The target is an Hsp20/alpha crystallin family protein from Thiohalomonas denitrificans.

Target sequence: MARHKEQFWLTRRMRVSAERRIQPLRWRPPTDIYRTGYGWMVKFELAGVEEEAVQVLLQGHWLRLSGSRVDLECSKGAEPHTLEITYSHFERTVELPIEAEGARLETEYRCGMFLVHIIEEGTTS

Starting binder sequence: PPYERFRTERFDVEARRDRNSRGRPVYVVLLFERGAPEPVIFMQNVRAPSIEDAVAAAVASADRALQ

A model of the two together, with the target as the first chain:
């Protein structure tokens, strides 16, 4: 079985290497969670992200946003000098403090902030 | 608008048209396990060329998420 180690090395560039950890560059948007009179509001800082590029999924008490941010400065022949802004894929999963059972989602996007309203069925008192 | 209903291999689905902050059409998609009273997955802001495509995209996303 020592030959399995060498076979493992030979195929690591293909698919069998568990150490193939070249992940796409991704960033994690800052996120705030508010308890509201209707349920919850979760605010994501997504400046520069197109609203249509955001996918919103609620499963149990997990709210997931994902999408990508496209670089506005492209195709000008500019040479990079100092780069700090992160682009491409983002994904943020937020755990709500309680399960949002029977909830519905409404979204809005304003001034680079993506807001998710989690509206509980109306028995809050 | 009212939800339309779809049956897929794994999920019962309800989907409807909605509009985003810019007034552009998007879909809301709810995925139910068979016979469940509440959705197991709620998806908002789904962009697709048609409601049928929105349902298909949502199911594909859910399959990856639920494994």
């Amino acid at each position: 079985m020592a030959r399995h180690k060498e076979q493992f090395w030979l195929t690591r560039r293909m698919r069998v290497s568990a150490e193939r950890r070249i992940q796409p560059l991704r960033w994690r948007p800052p996120t705030d969670i508010y308890r509201t009179g209707y349920g919850w509001m979760v605010k994501f800082e997504l400046a520069g992200v197109e609203e249509e590029a955001v996918q919103v999924l609620l499963q149990g008490h997990w709210l997931r946003l994902s999408g990508s941010r496209v670089d506005l400065e492209c195709s000008k022949g500019a040479e990079p000098h100092t780069l700090e802004i992160t682009y491409s894929h983002f994904e943020r999963t937020v755990e709500l403090p309680i399960e949002a059972e029977g909830a519905r989602l409404e979204t809005e996007y304003r001034c680079g902030m993506f807001l998710v309203h989690i509206i509980e069925e109306g028995t809050t008192s | 608008p009212p939800y339309e209903r779809f049956r897929t291999e794994r999920f019962d689905v309800e989907a409807r048209r909605d509009r985003n902050s810019r007034g552009r059409p998007v879909y809301v998609v709810l995925l139910f396990e068979r016979g469940a009273p509440e959705p197991v997955i709620f998806m908002q802001n789904v962009r697709a060329p048609s409601i049928e495509d929105a349902v298909a995209a949502a199911v594909a996303s859910a399959d990856r998420a639920l494994q």

All structures here are computed, so every effect on binding is a prediction rather than a measurement.

## Round 1

Problem: Binder R22 forms salt bridges with target E50 and E52. Binder F42 pairs its backbone with target L58 and rests against R104 and L105. What does R22I+F42L do?

Solution: Predicted affinity is much lower, and the binder has no reliable placement. Losing the charge pairing, the aromatic ring or both may be responsible. The starting sequence remains the working design.

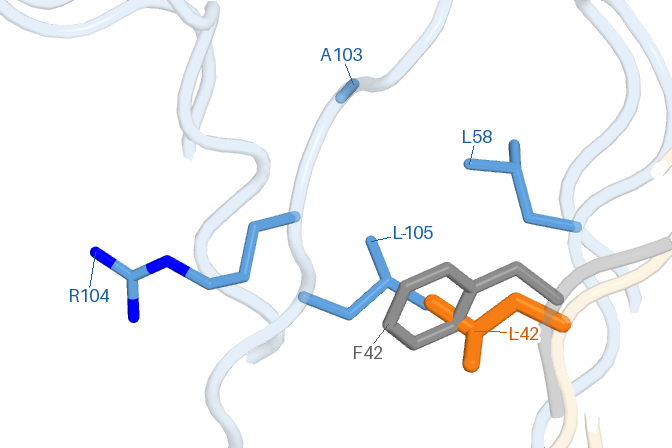
F42L near target L58, R104 and L105, with the old side chain gray, the new one orange and target residues blue. The close-ups each come from a single predicted structure, whose polar contacts are dashed; the description keeps to bonds found in a majority of the models.

## Round 2

Problem: Binder I41, next to F42, lies against target L57 and Q59. How does this strand respond to I41G+F42P?

Solution: The predicted loss is large, with no dependable binding arrangement. Glycine offers no side chain and proline no backbone NH, which probably undermines strand pairing.

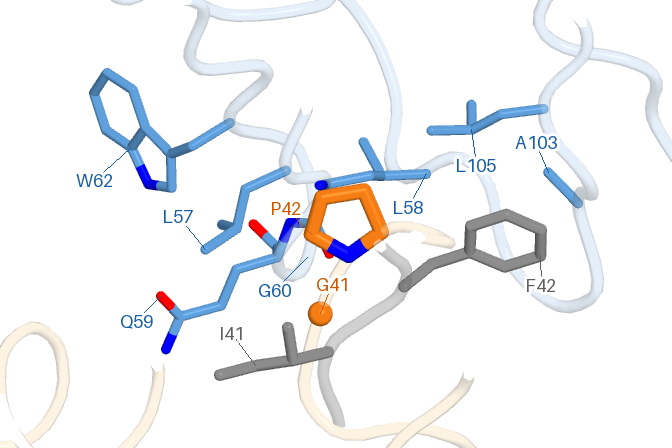
I41G+F42P near target L57, L58, Q59 and L105, overlaid on the earlier pose.

## Round 3

Problem: Binder E38 touches the similarly charged target E101, while binder R22 pairs with E50 and E52. What follows from R22M+E38F?

Solution: This is expected to be a much weaker binder, and its position is uncertain. Any relief of repulsion may be outweighed by giving up R22's salt bridges.

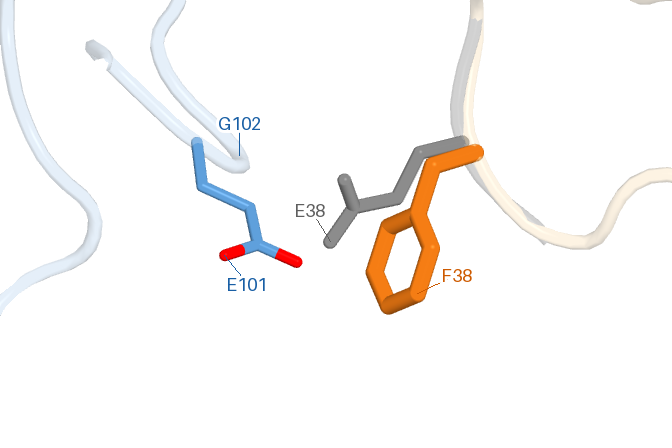
E38F near target E101 and G102, overlaid on the earlier pose.

## Round 4

Problem: E38D+I41V shortens the binder side chains that meet target E101 and the L57/Q59 patch. Does the size matter?

Solution: Predicted affinity drops sharply, leaving no trustworthy model of the complex. Aspartate keeps the negative charge and valine offers less surface, but the cause is unresolved.

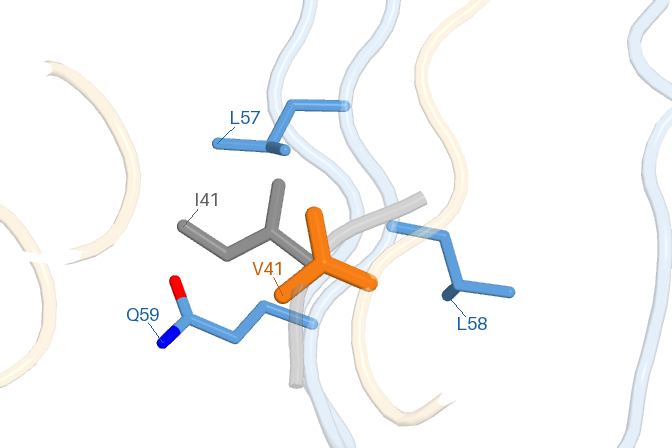
I41V near target L57, L58 and Q59.

## Round 5

Problem: Binder M43 contacts target L57, and S61 in the binder's helix grazes Q55. What about M43Y+S61D?

Solution: A large predicted loss follows, without a settled pose. A rigid ring or an added charge may fit poorly here.

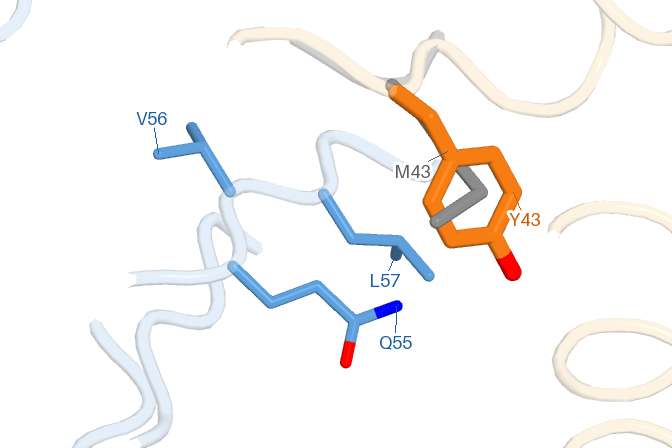
M43Y near target Q55, V56 and L57, overlaid on the earlier pose.

## Round 6

Problem: Binder N20 touches target E51 and hydrogen-bonds to E52, and binder E38 sits by E101. What comes of N20Q+E38K?

Solution: The variant is expected to be a far weaker binder and cannot be placed reliably. Lysine should complement E101, so charge alone does not explain this; glutamine's extra length might disturb the bond to E52.

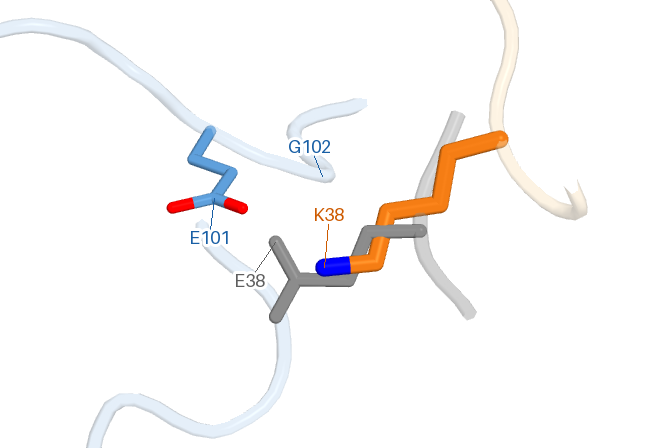
E38K near target E101 and G102.

## Round 7

Problem: Binder R47 lies against target E52, and binder L66 brushes Q59. How does R47F+L66F fare?

Solution: Predicted affinity falls steeply, and no convincing complex emerges. Phenylalanine may be a poor replacement for a positive side chain beside a glutamate, though either substitution could be responsible.

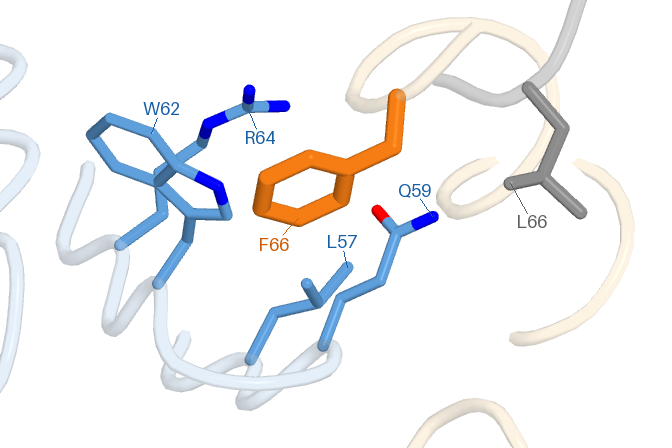
L66F near target L57, Q59, W62 and R64, overlaid on the earlier pose.

## Round 8

Problem: Binder M43 touches target L57, and binder N45 hydrogen-bonds to the backbone of target E51 and V54. What is the effect of M43L+N45L?

Solution: The predicted gain is large, and this becomes the working design. The binder shifts. L43 pairs its backbone with target V56 and nestles against V56, L105 and T107, the role binder Q44 had before. Binder I41 takes over the backbone bond to L58 from F42, and L45 lies against E51 and E52.

The strand appears to slide by one residue, presenting I41 and L43 to a largely nonpolar patch. That better match probably explains the gain, which belongs to the two substitutions together. Binder E38 also leaves the vicinity of E101.

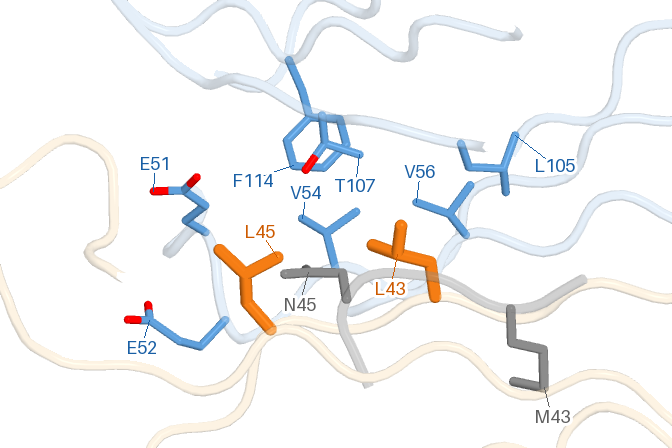
M43L+N45L near target E51, E52, V56, L105 and T107.

## Round 9

Problem: Binder Y3 only skims target R104. Binder I41 now bonds to the backbone of L58 and rests on L58 and L105. What does Y3E+I41V change?

Solution: Predicted affinity is about the same, so the working design stays. E3 forms a salt bridge with R104. V41 keeps the backbone bond and L105 but loses its packing against L58, and binder R47 loses a salt bridge to E52. These changes may cancel.

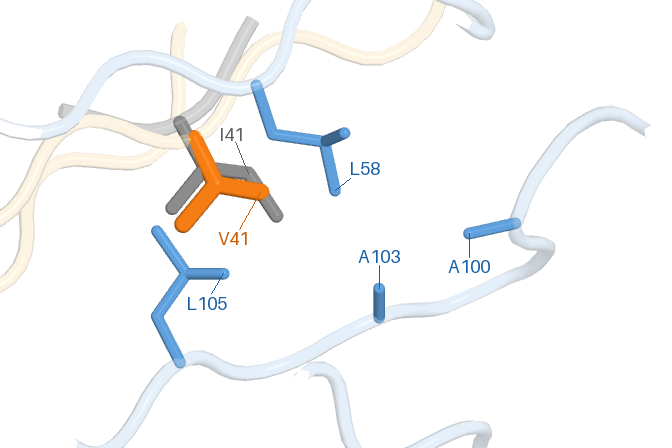
I41V near target L58, A100, A103 and L105.

## Round 10

Problem: Binder E38 now touches target G60, and binder V40 touches Q59. What happens with E38V+V40T?

Solution: This is expected to be a stronger binder, and both substitutions enter the working design. V38 reaches Q59 as well as G60, while T40 stays against Q59. A compact, uncharged residue may fit this turn better, and threonine may suit its polar neighbor, but their contributions are not separated.

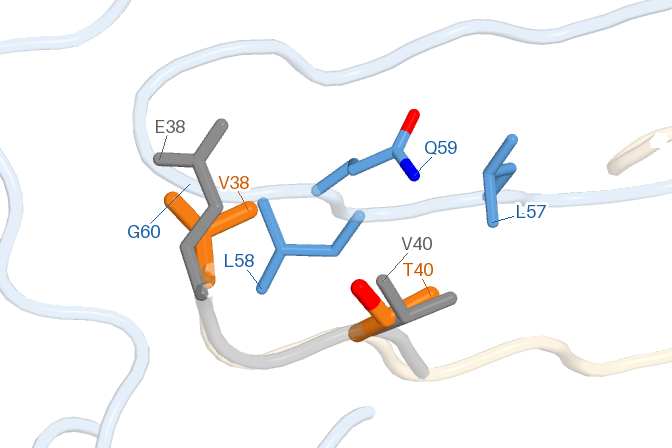
E38V+V40T near target L57, L58, Q59 and G60.

## Round 11

Problem: Binder S21 hydrogen-bonds to target E51 through both backbone and side chain, and touches Y109. Binder L45 covers E51 and E52. What does S21V+L45V bring?

Solution: It brings a large predicted loss. V21 keeps only the backbone bond, and V45 reaches only E51. The pose shifts, and binder V38 and P39 lose packing against G60, A100 and E101. The missing hydroxyl and shorter reach plausibly loosen the whole interface.

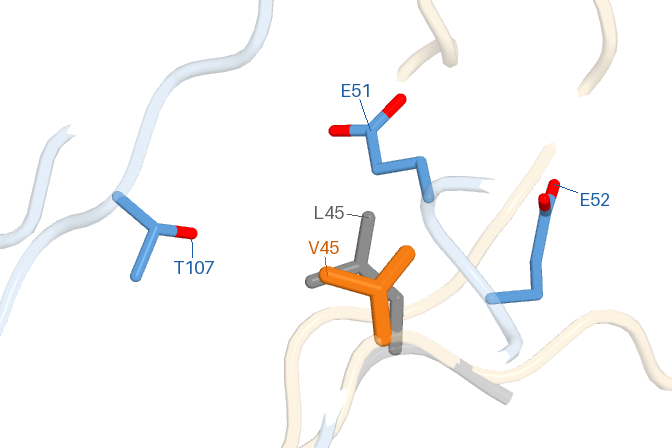
L45V near target E51, E52 and T107.

## Round 12

Problem: Binder N20 hydrogen-bonds to target E52, and binder L66 now leans on L57. What results from N20T+L66P?

Solution: Predicted affinity is far lower. T20 touches E51 instead of bonding to E52, and P66 makes no lasting contact. Binder Q44 and L45 also let go of E52. New hydrogen bonds from binder S21 to Y109 and S61 to Q55 apparently cannot compensate, and proline may distort the helix end.

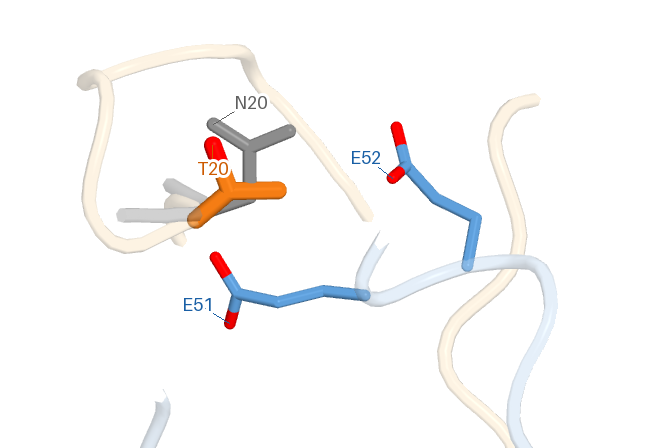
N20T near target E51 and E52.

## Round 13

Problem: Binder S21 bonds to target E51, and binder L43 sits against V56, L105 and T107. How does the interface take S21D+L43E?

Solution: A much weaker binder is expected, with no credible pose. Aspartate probably repels E51, while glutamate would bring a charge into the nonpolar patch.

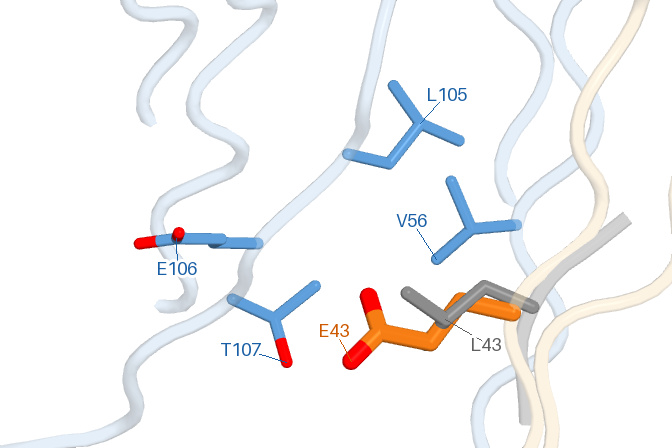
L43E near target V56, L105 and T107, overlaid on the earlier pose.

## Round 14

Problem: Binder L31 has no persistent target contact, whereas L45 lies on target E51 and E52. What does L31A+L45N do?

Solution: The predicted loss is large, and the binder's placement becomes uncertain. Restoring asparagine may undo leucine's packing, but L31A could also weaken the binder's own fold.

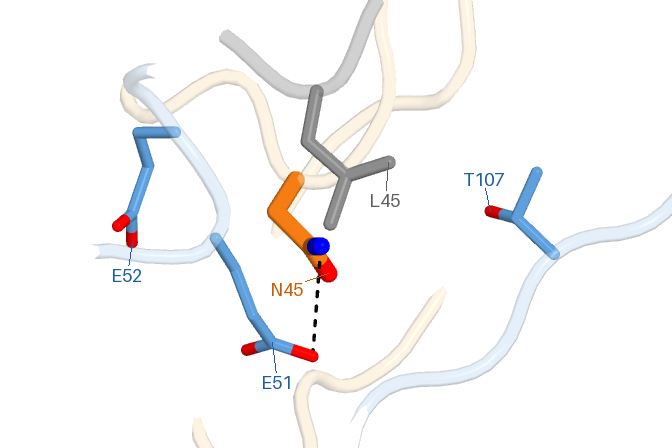
L45N near target E51, E52 and T107.

## Round 15

Problem: Binder E14 forms a salt bridge with target R104, and binder L43 occupies the patch at V56, L105 and T107. Where does E14L+L43H lead?

Solution: Predicted affinity is much lower. L14 has no stable contact, and the binder moves: H43 now bonds to target D71 and touches L83 and Y87. Losing both a salt bridge and a nonpolar anchor probably makes the former site less favorable.

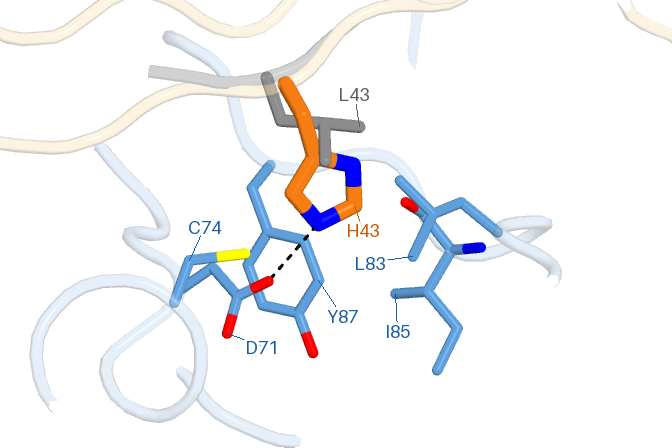
L43H near target D71, L83 and Y87, with the earlier binder overlaid on the variant's pose.

## Round 16

Problem: Binder E14 pairs with target R104, and binder S21 meets E51 and Y109. What is the effect of E14Y+S21Y?

Solution: There is a predicted loss. Y14 makes no sustained contact. Y21 keeps the backbone bond to E51 and lies against E51 and Y109, but lacks serine's side-chain bond. The added packing seems not to repay the lost polar interactions.

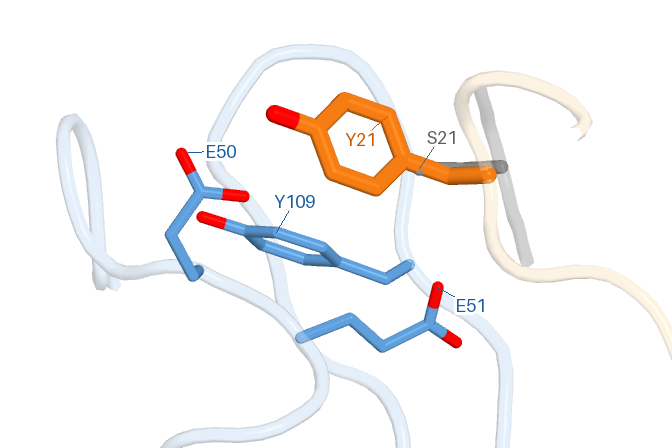
S21Y near target E50, E51 and Y109.

## What the predictions favor

The best design comes from round 10 and carries E38V+V40T+M43L+N45L. It is expected to be a much stronger binder than the starting sequence, and its interface is modeled with confidence.

Final binder sequence: PPYERFRTERFDVEARRDRNSRGRPVYVVLLFERGAPVPTIFLQLVRAPSIEDAVAAAVASADRALQ

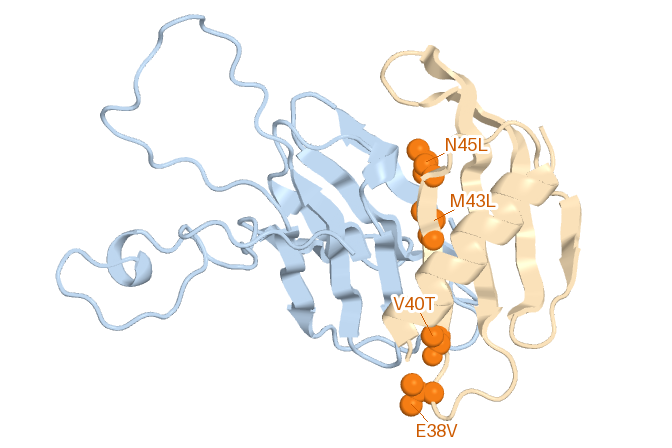
The final complex, with the target pale blue, the binder pale orange and side chains that differ from the start as orange spheres.

The predictions favor a binder strand that pairs with the target's backbone, with binder P39, I41 and L43 bonding to target G60, L58 and V56. Positions 41 and 43 suit aliphatic side chains facing the patch around target L105, although valine appears tolerable at 41. Leucine at 45 reaches target E51 and E52, and compact, uncharged residues at 38 and 40 suit Q59 and G60.

Around this core, the favored contacts are mostly polar: binder S21 bonds to target E51, N20 and R47 engage E52, and E14 pairs with R104. Binder L66 adds nonpolar contact with L57.

The models argue against glycine or proline within the pairing strand, polar or charged residues at 43, shorter side chains at 45, and giving up the serine at 21 or the negative charge at 14. Because every substitution comes with a partner, these preferences for individual positions remain inferences.